Designing a minibinder against a Corynebacterium transcriptional regulator

The target is a helix-turn-helix transcriptional regulator from Corynebacterium.

Target sequence: MSHGYMTLMTQLDLIGTLEVAELLGVTRATVNRMVNEGTITPAGKIGARGIRLFTRAEIEKLAEAEAVA

Starting binder: HKSLREQLREAIGRFLSTEDPAEARRTKRRAQRLLGTVDESTEAGRHRAAAFRHLDAAKDRFLNGEDPETLAIRAINHGHRTIAAIRRANQ

All structures and binding outcomes here come from computational predictions of each variant's interface, not from measurements.

1. Problem: What happens when the binder's loop residue Asp67 changes to Glu, and Glu69 in helix 4 to Val? Solution: The variant is predicted to bind worse, so the starting design remains the incumbent. Val69 still touches target Ile51 but cannot reproduce glutamate's salt bridge to Arg28 or hydrogen bond to the Thr17 backbone. That is a plausible cause, though the pose shifts and both changes may contribute.

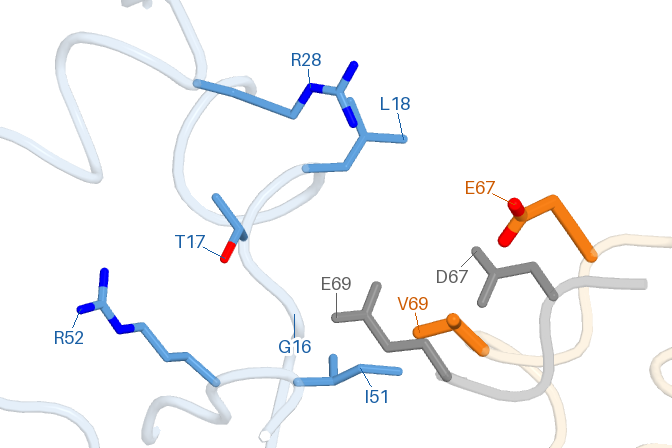
Glu69 to Val and Asp67 to Glu near target Thr17, Arg28 and Ile51, with old side chains gray, new ones orange and target residues blue. Here and below, any dashes link polar atoms that lie close in one sampled model; the description keeps to bonds found in a majority of the models.

2. Problem: How does the binder fare with Leu16 to Val in helix 1, plus Glu69 to Trp, Asn77 to Tyr and Arg81 to Tyr in helix 4? Solution: Predicted affinity is far lower, and no reliable pose emerges. Bulky aromatics replace side chains that hydrogen-bond to the target backbone at Thr17, Leu14 and Gln11, perhaps removing polar anchors.

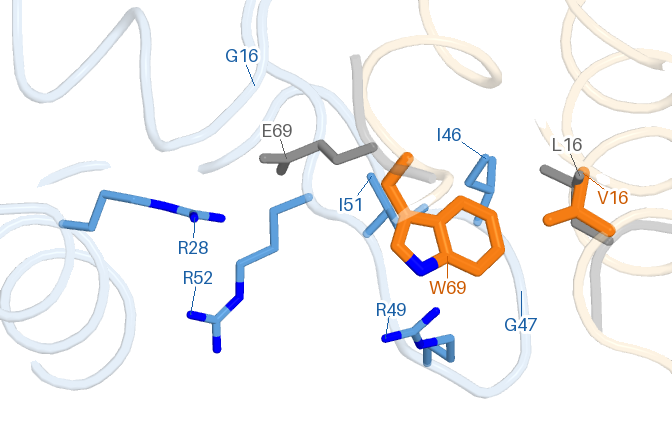
Glu69 to Trp and Leu16 to Val, overlaid on the earlier pose near target Arg28, Ile46 and Ile51.

3. Problem: What does Ile76 to Met in helix 4 do? Solution: Predicted binding is about the same, and the incumbent stays. Isoleucine rests against target Ile46 and Leu53, while methionine keeps only Ile46. In the shifted pose, binder His80 meets target Leu14, possibly compensating.

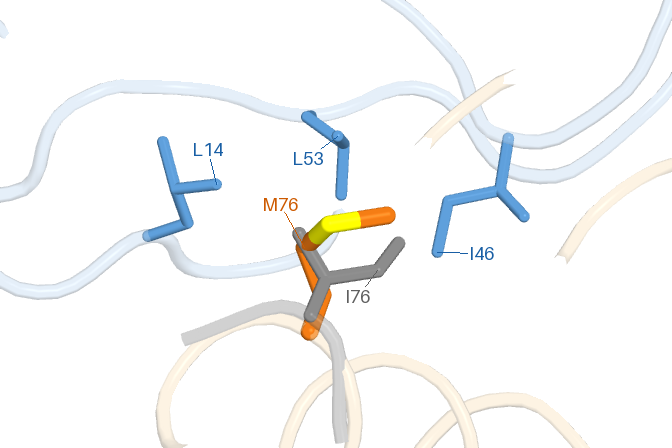
Ile76 to Met beside target Leu14, Ile46 and Leu53.

4. Problem: What follows from Ile73 to Ala in helix 4? Solution: The calculation disfavors it. Isoleucine nestles among target Leu14, Ile15, Ile51 and Leu53. A lone methyl group is probably too small for this hydrophobic patch, although the variant's placement is too uncertain to show its contacts.

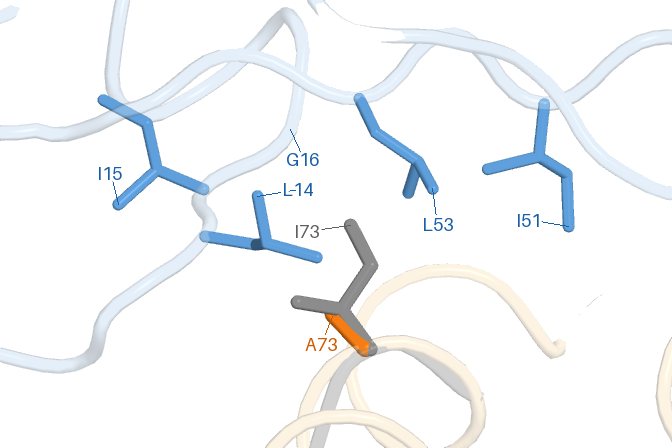
Ile73 to Ala, overlaid on the earlier pose among target Leu14, Ile15, Ile51 and Leu53.

5. Problem: How does Gly13 to Thr in helix 1 compare with the incumbent? Solution: It comes out behind in the prediction, without a dependable pose. Glycine only grazes target Ile46 and Gly47, so a branched side chain may crowd this approach.

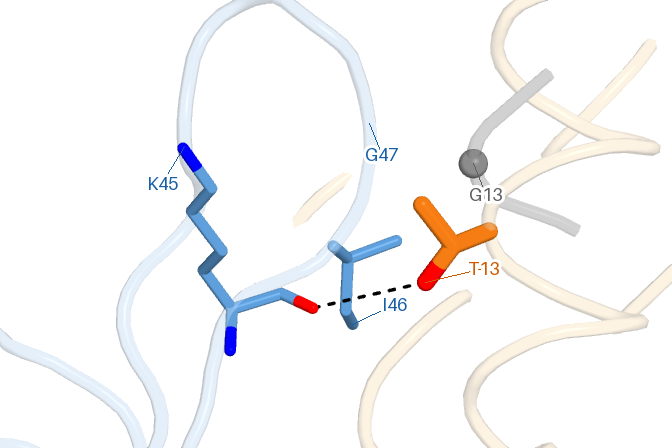
Gly13 to Thr beside target Lys45, Ile46 and Gly47.

6. Problem: What is the effect of His80 to Phe in helix 4? Solution: Predicted affinity is essentially unchanged, so histidine stays. Phenylalanine lies against target Leu14, which histidine merely brushes, but the pose shifts and the added contact brings no evident benefit.

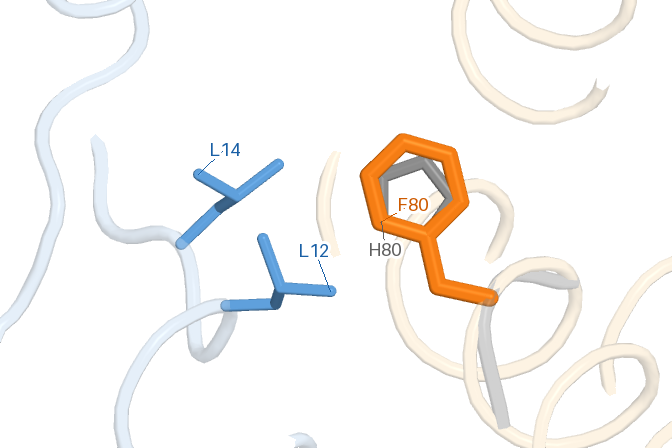
His80 to Phe near target Leu12 and Leu14, with the old binder overlaid on the new pose.

7. Problem: What if Arg9 to Ile and Gly13 to Thr in helix 1 accompany Pro68 to Val and Asn77 to Leu in helix 4? Solution: The set is predicted to impair binding and cannot be placed reliably. Leucine's side chain cannot make asparagine's hydrogen bond to the target Leu14 backbone. However, Thr13 is already disfavored alone, so the blame cannot be assigned to Leu77.

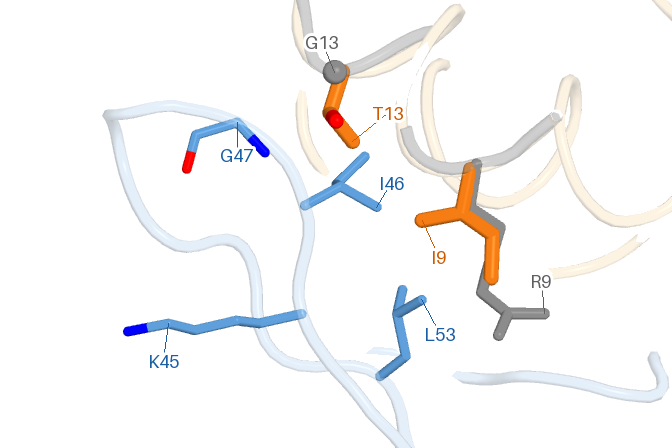
Gly13 to Thr and Arg9 to Ile, overlaid on the earlier pose near target Ile46, Gly47 and Leu53.

8. Problem: What comes of Arg9 to Glu and Ser17 to Tyr in helix 1, with Ile76 to Met and Ile83 to Val in helix 4? Solution: This variant is predicted to bind better and becomes the incumbent. Glu9 settles against target Leu53, and Tyr17 covers target Gly47 and Gly50, where serine only skims Ala48. Glycines leave backbone exposed, which may suit a flat ring. Met76 trades target Leu53 for Leu14, while position 83 still makes no lasting contact. The pose shifts, and binder Arg5 hydrogen-bonds to the target Ala43 backbone. No single change can take the credit.

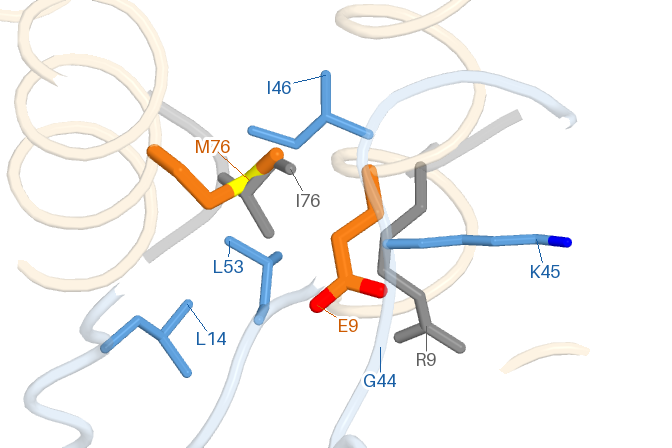
Ile76 to Met and Arg9 to Glu near target Leu14, Ile46 and Leu53.

9. Problem: What does Glu69 to Lys in helix 4 do? Solution: Predicted affinity is lower. Lysine retains contact with target Ile51 but loses the Thr17 backbone bond and the Arg28 salt bridge. A positive charge probably sits poorly beside that arginine.

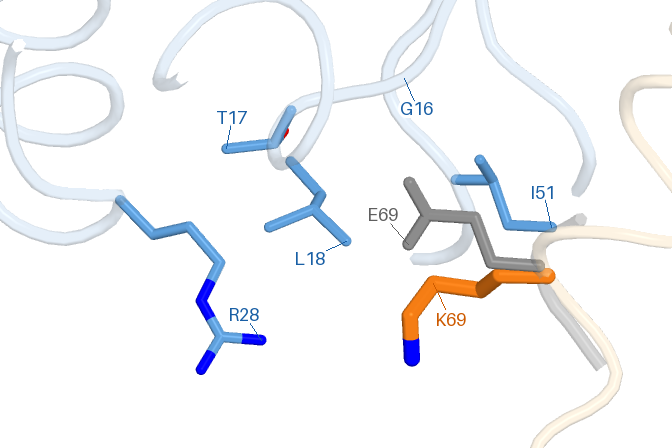
Glu69 to Lys near target Thr17, Arg28 and Ile51.

10. Problem: How do His1 to Met at the binder's N-terminus and Ala72 to Ile in helix 4 fare? Solution: The pair is favored by the calculation and carried forward. Ile72 presses against target Ile46 and Ile51, which alanine scarcely reaches. Position 1 stays off the interface, so filling this hydrophobic gap is the likelier cause. Binder Glu9 also gains a bond to the target Lys45 backbone, while binder Ile73 loses target Ile51 and Leu53.

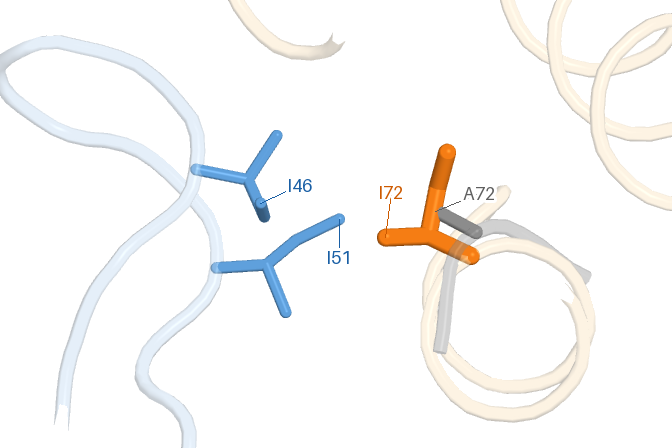
Ala72 to Ile beside target Ile46 and Ile51.

11. Problem: What happens with Ile73 to Val in helix 4? Solution: This step comes out ahead in the prediction, giving a new incumbent. Valine keeps contact with target Leu14 and Ile15 but releases Gly16. Binder Glu69 now lies against target Gly16 and Thr17 and bonds to the Leu18 backbone. The smaller side chain may let glutamate settle closer while preserving hydrophobic contact that alanine cannot supply.

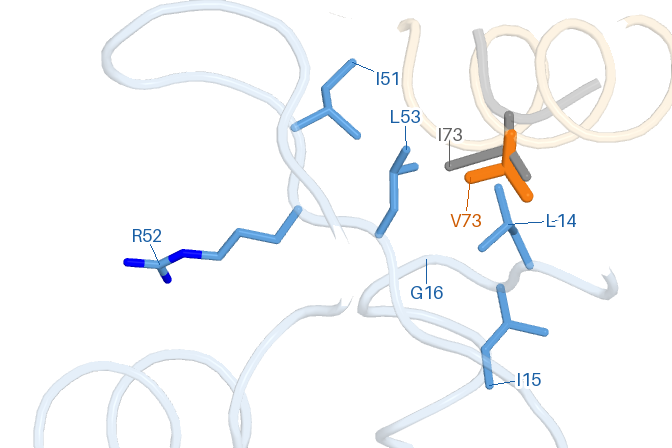
Ile73 to Val near target Leu14, Ile15 and Gly16.

12. Problem: How does Ile12 to Leu in helix 1 compare? Solution: It is predicted to bind worse. Isoleucine leans on target Ile46, whereas leucine hardly reaches it, and binder Glu9 loses its hold on target Gly44 and Lys45. These side chains are isomers, so the position of the branch appears to matter.

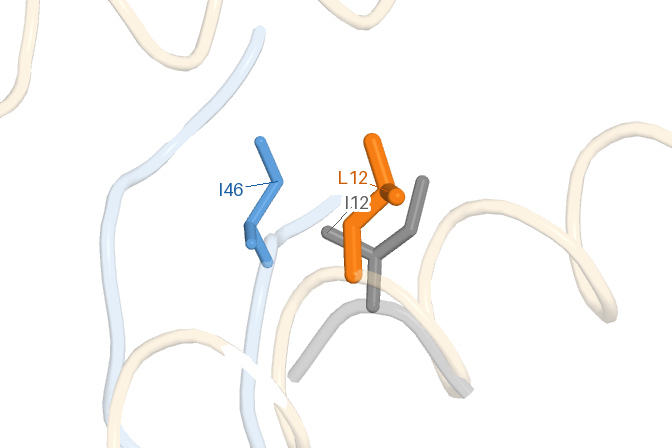
Ile12 to Leu beside target Ile46.

13. Problem: What results from Glu69 to Asp in helix 4? Solution: The calculation strongly disfavors it. Aspartate keeps only the contact with target Ile51, losing the hydrogen bonds to Thr17 and Leu18 and the salt bridge to Arg28. Binder Asp67 loses its own bridge to that arginine too. The charge is unchanged, suggesting that glutamate's extra methylene provides necessary reach.

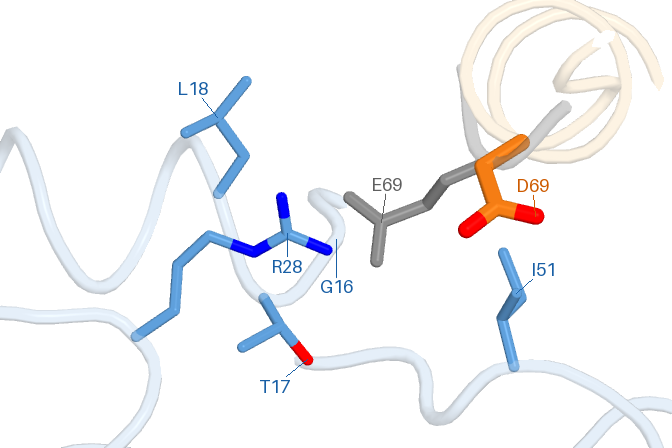
Glu69 to Asp near target Thr17, Leu18 and Arg28.

14. Problem: What if helix 1 takes Arg5 to Glu and Tyr17 to Asn? Solution: Predicted affinity is much lower. Glu5 gives up the target Ala43 backbone bond and meets Met9 and Thr10 instead. Asn17 bonds to the target Ala48 backbone but loses Gly50. As the pose shifts, binder Glu9 leaves the target strand at Gly44 to Ile46 for Leu8. The new contacts apparently cannot replace the old.

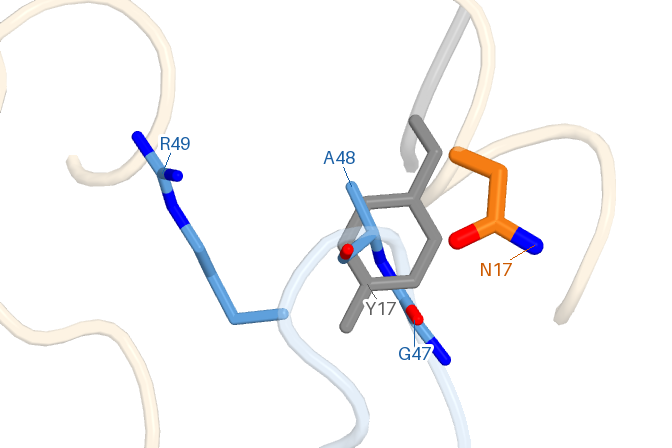
Tyr17 to Asn near target Gly47, Ala48 and Arg49, with the old binder overlaid on the new pose.

15. Problem: How about Arg5 to Glu and Glu9 to Asn in helix 1, with Glu69 to Asp and Val73 to Ser in helix 4? Solution: The variant falls far behind in the prediction, with no trustworthy pose. Asp69 alone could account for this. The other changes may also weaken bonds to the target backbone at Ala43 and Lys45, and hydrophobic contact with its Leu14 and Ile15.

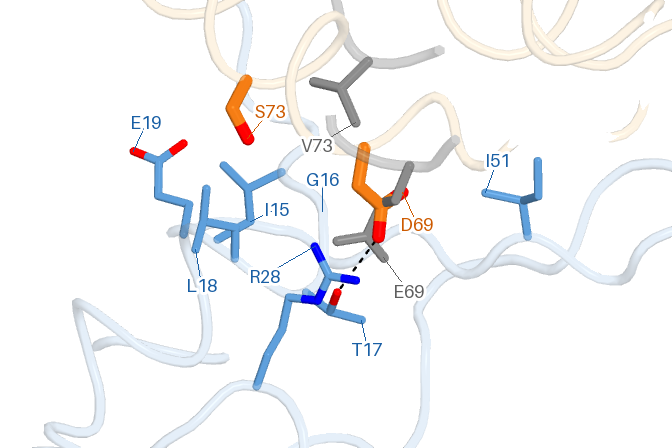
Glu69 to Asp and Val73 to Ser near target Ile15, Thr17 and Arg28.

16. Problem: What do Glu9 to Leu in helix 1 and Asn77 to Tyr in helix 4 do together? Solution: They are predicted to impair binding greatly. Leu9 still touches target Gly44 and Ile46 but loses the Lys45 backbone bond. Tyr77 loses the bond to target Leu14 and finds no stable partner, and the pose moves. Either lost bond could matter.

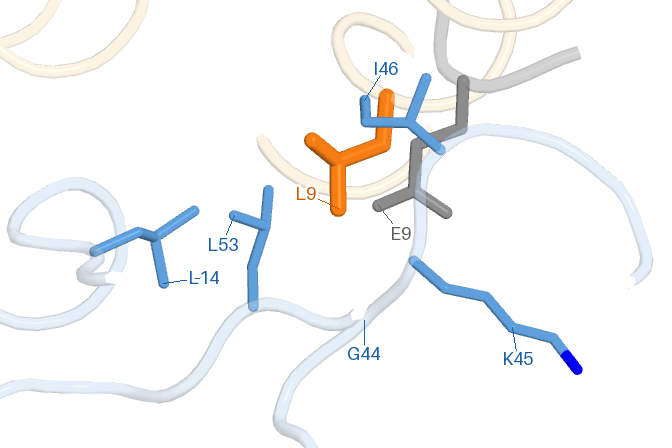
Glu9 to Leu beside target Gly44, Lys45 and Ile46.

17. Problem: What is the effect of Asn77 to Lys in helix 4? Solution: The variant is predicted to bind far worse. Lysine keeps both the packing and the backbone bond with target Leu14, and adds a salt bridge to Asp13. Binder Glu69 loses its bond to target Leu18, but the contacts do not readily explain so large a drop.

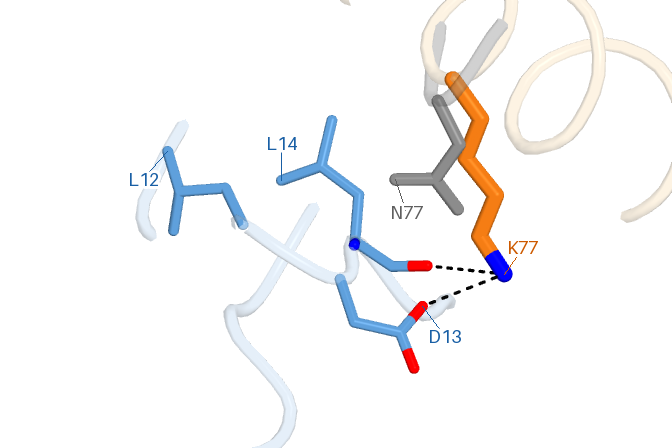
Asn77 to Lys near target Leu12, Asp13 and Leu14.

The best design is the incumbent from step 11, predicted to bind far better than the start, with a confidently modelled interface. It carries His1 to Met, Arg9 to Glu, Ser17 to Tyr, Ala72 to Ile, Ile73 to Val, Ile76 to Met and Ile83 to Val.

Final binder: MKSLREQLEEAIGRFLYTEDPAEARRTKRRAQRLLGTVDESTEAGRHRAAAFRHLDAAKDRFLNGEDPETLIVRAMNHGHRTVAAIRRANQ

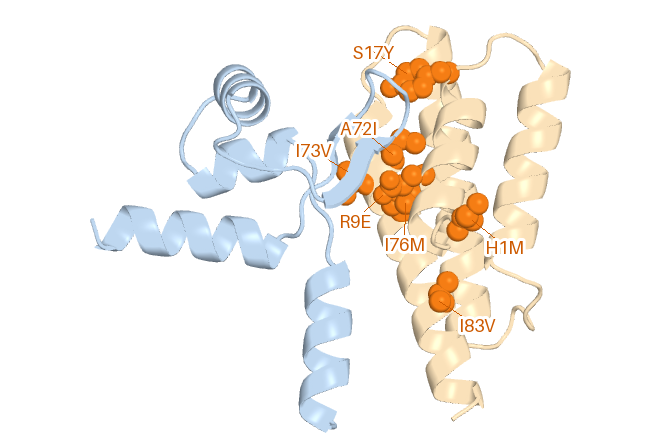
The final complex, with the target pale blue, the binder pale orange and side chains that differ from the start as orange spheres.

Against this target, the predictions favor a hydrophobic center flanked by polar anchors. On binder helix 4, Ile72, Val73 and Met76 cover target Leu14, Ile15, Ile46, Ile51 and Leu53. Position 73 prefers a medium-sized branched side chain, while isoleucine and methionine fare alike at 76 when compared alone. Position 69 calls for glutamate, with the charge and reach to engage target Arg28 and the Thr17 and Leu18 backbone. Position 77 favors a compact, neutral asparagine bonded to the target Leu14 backbone.

On helix 1, the favored design holds the target strand from Ala43 to Ile46 through hydrogen bonds from Arg5 and Glu9 and packing by Ile12, and lays Tyr17 over target Gly47 and Gly50. The predictions argue against shortening Glu69 or reversing its charge, and against alanine at 73, leucine at 12, threonine at 13 and lysine at 77.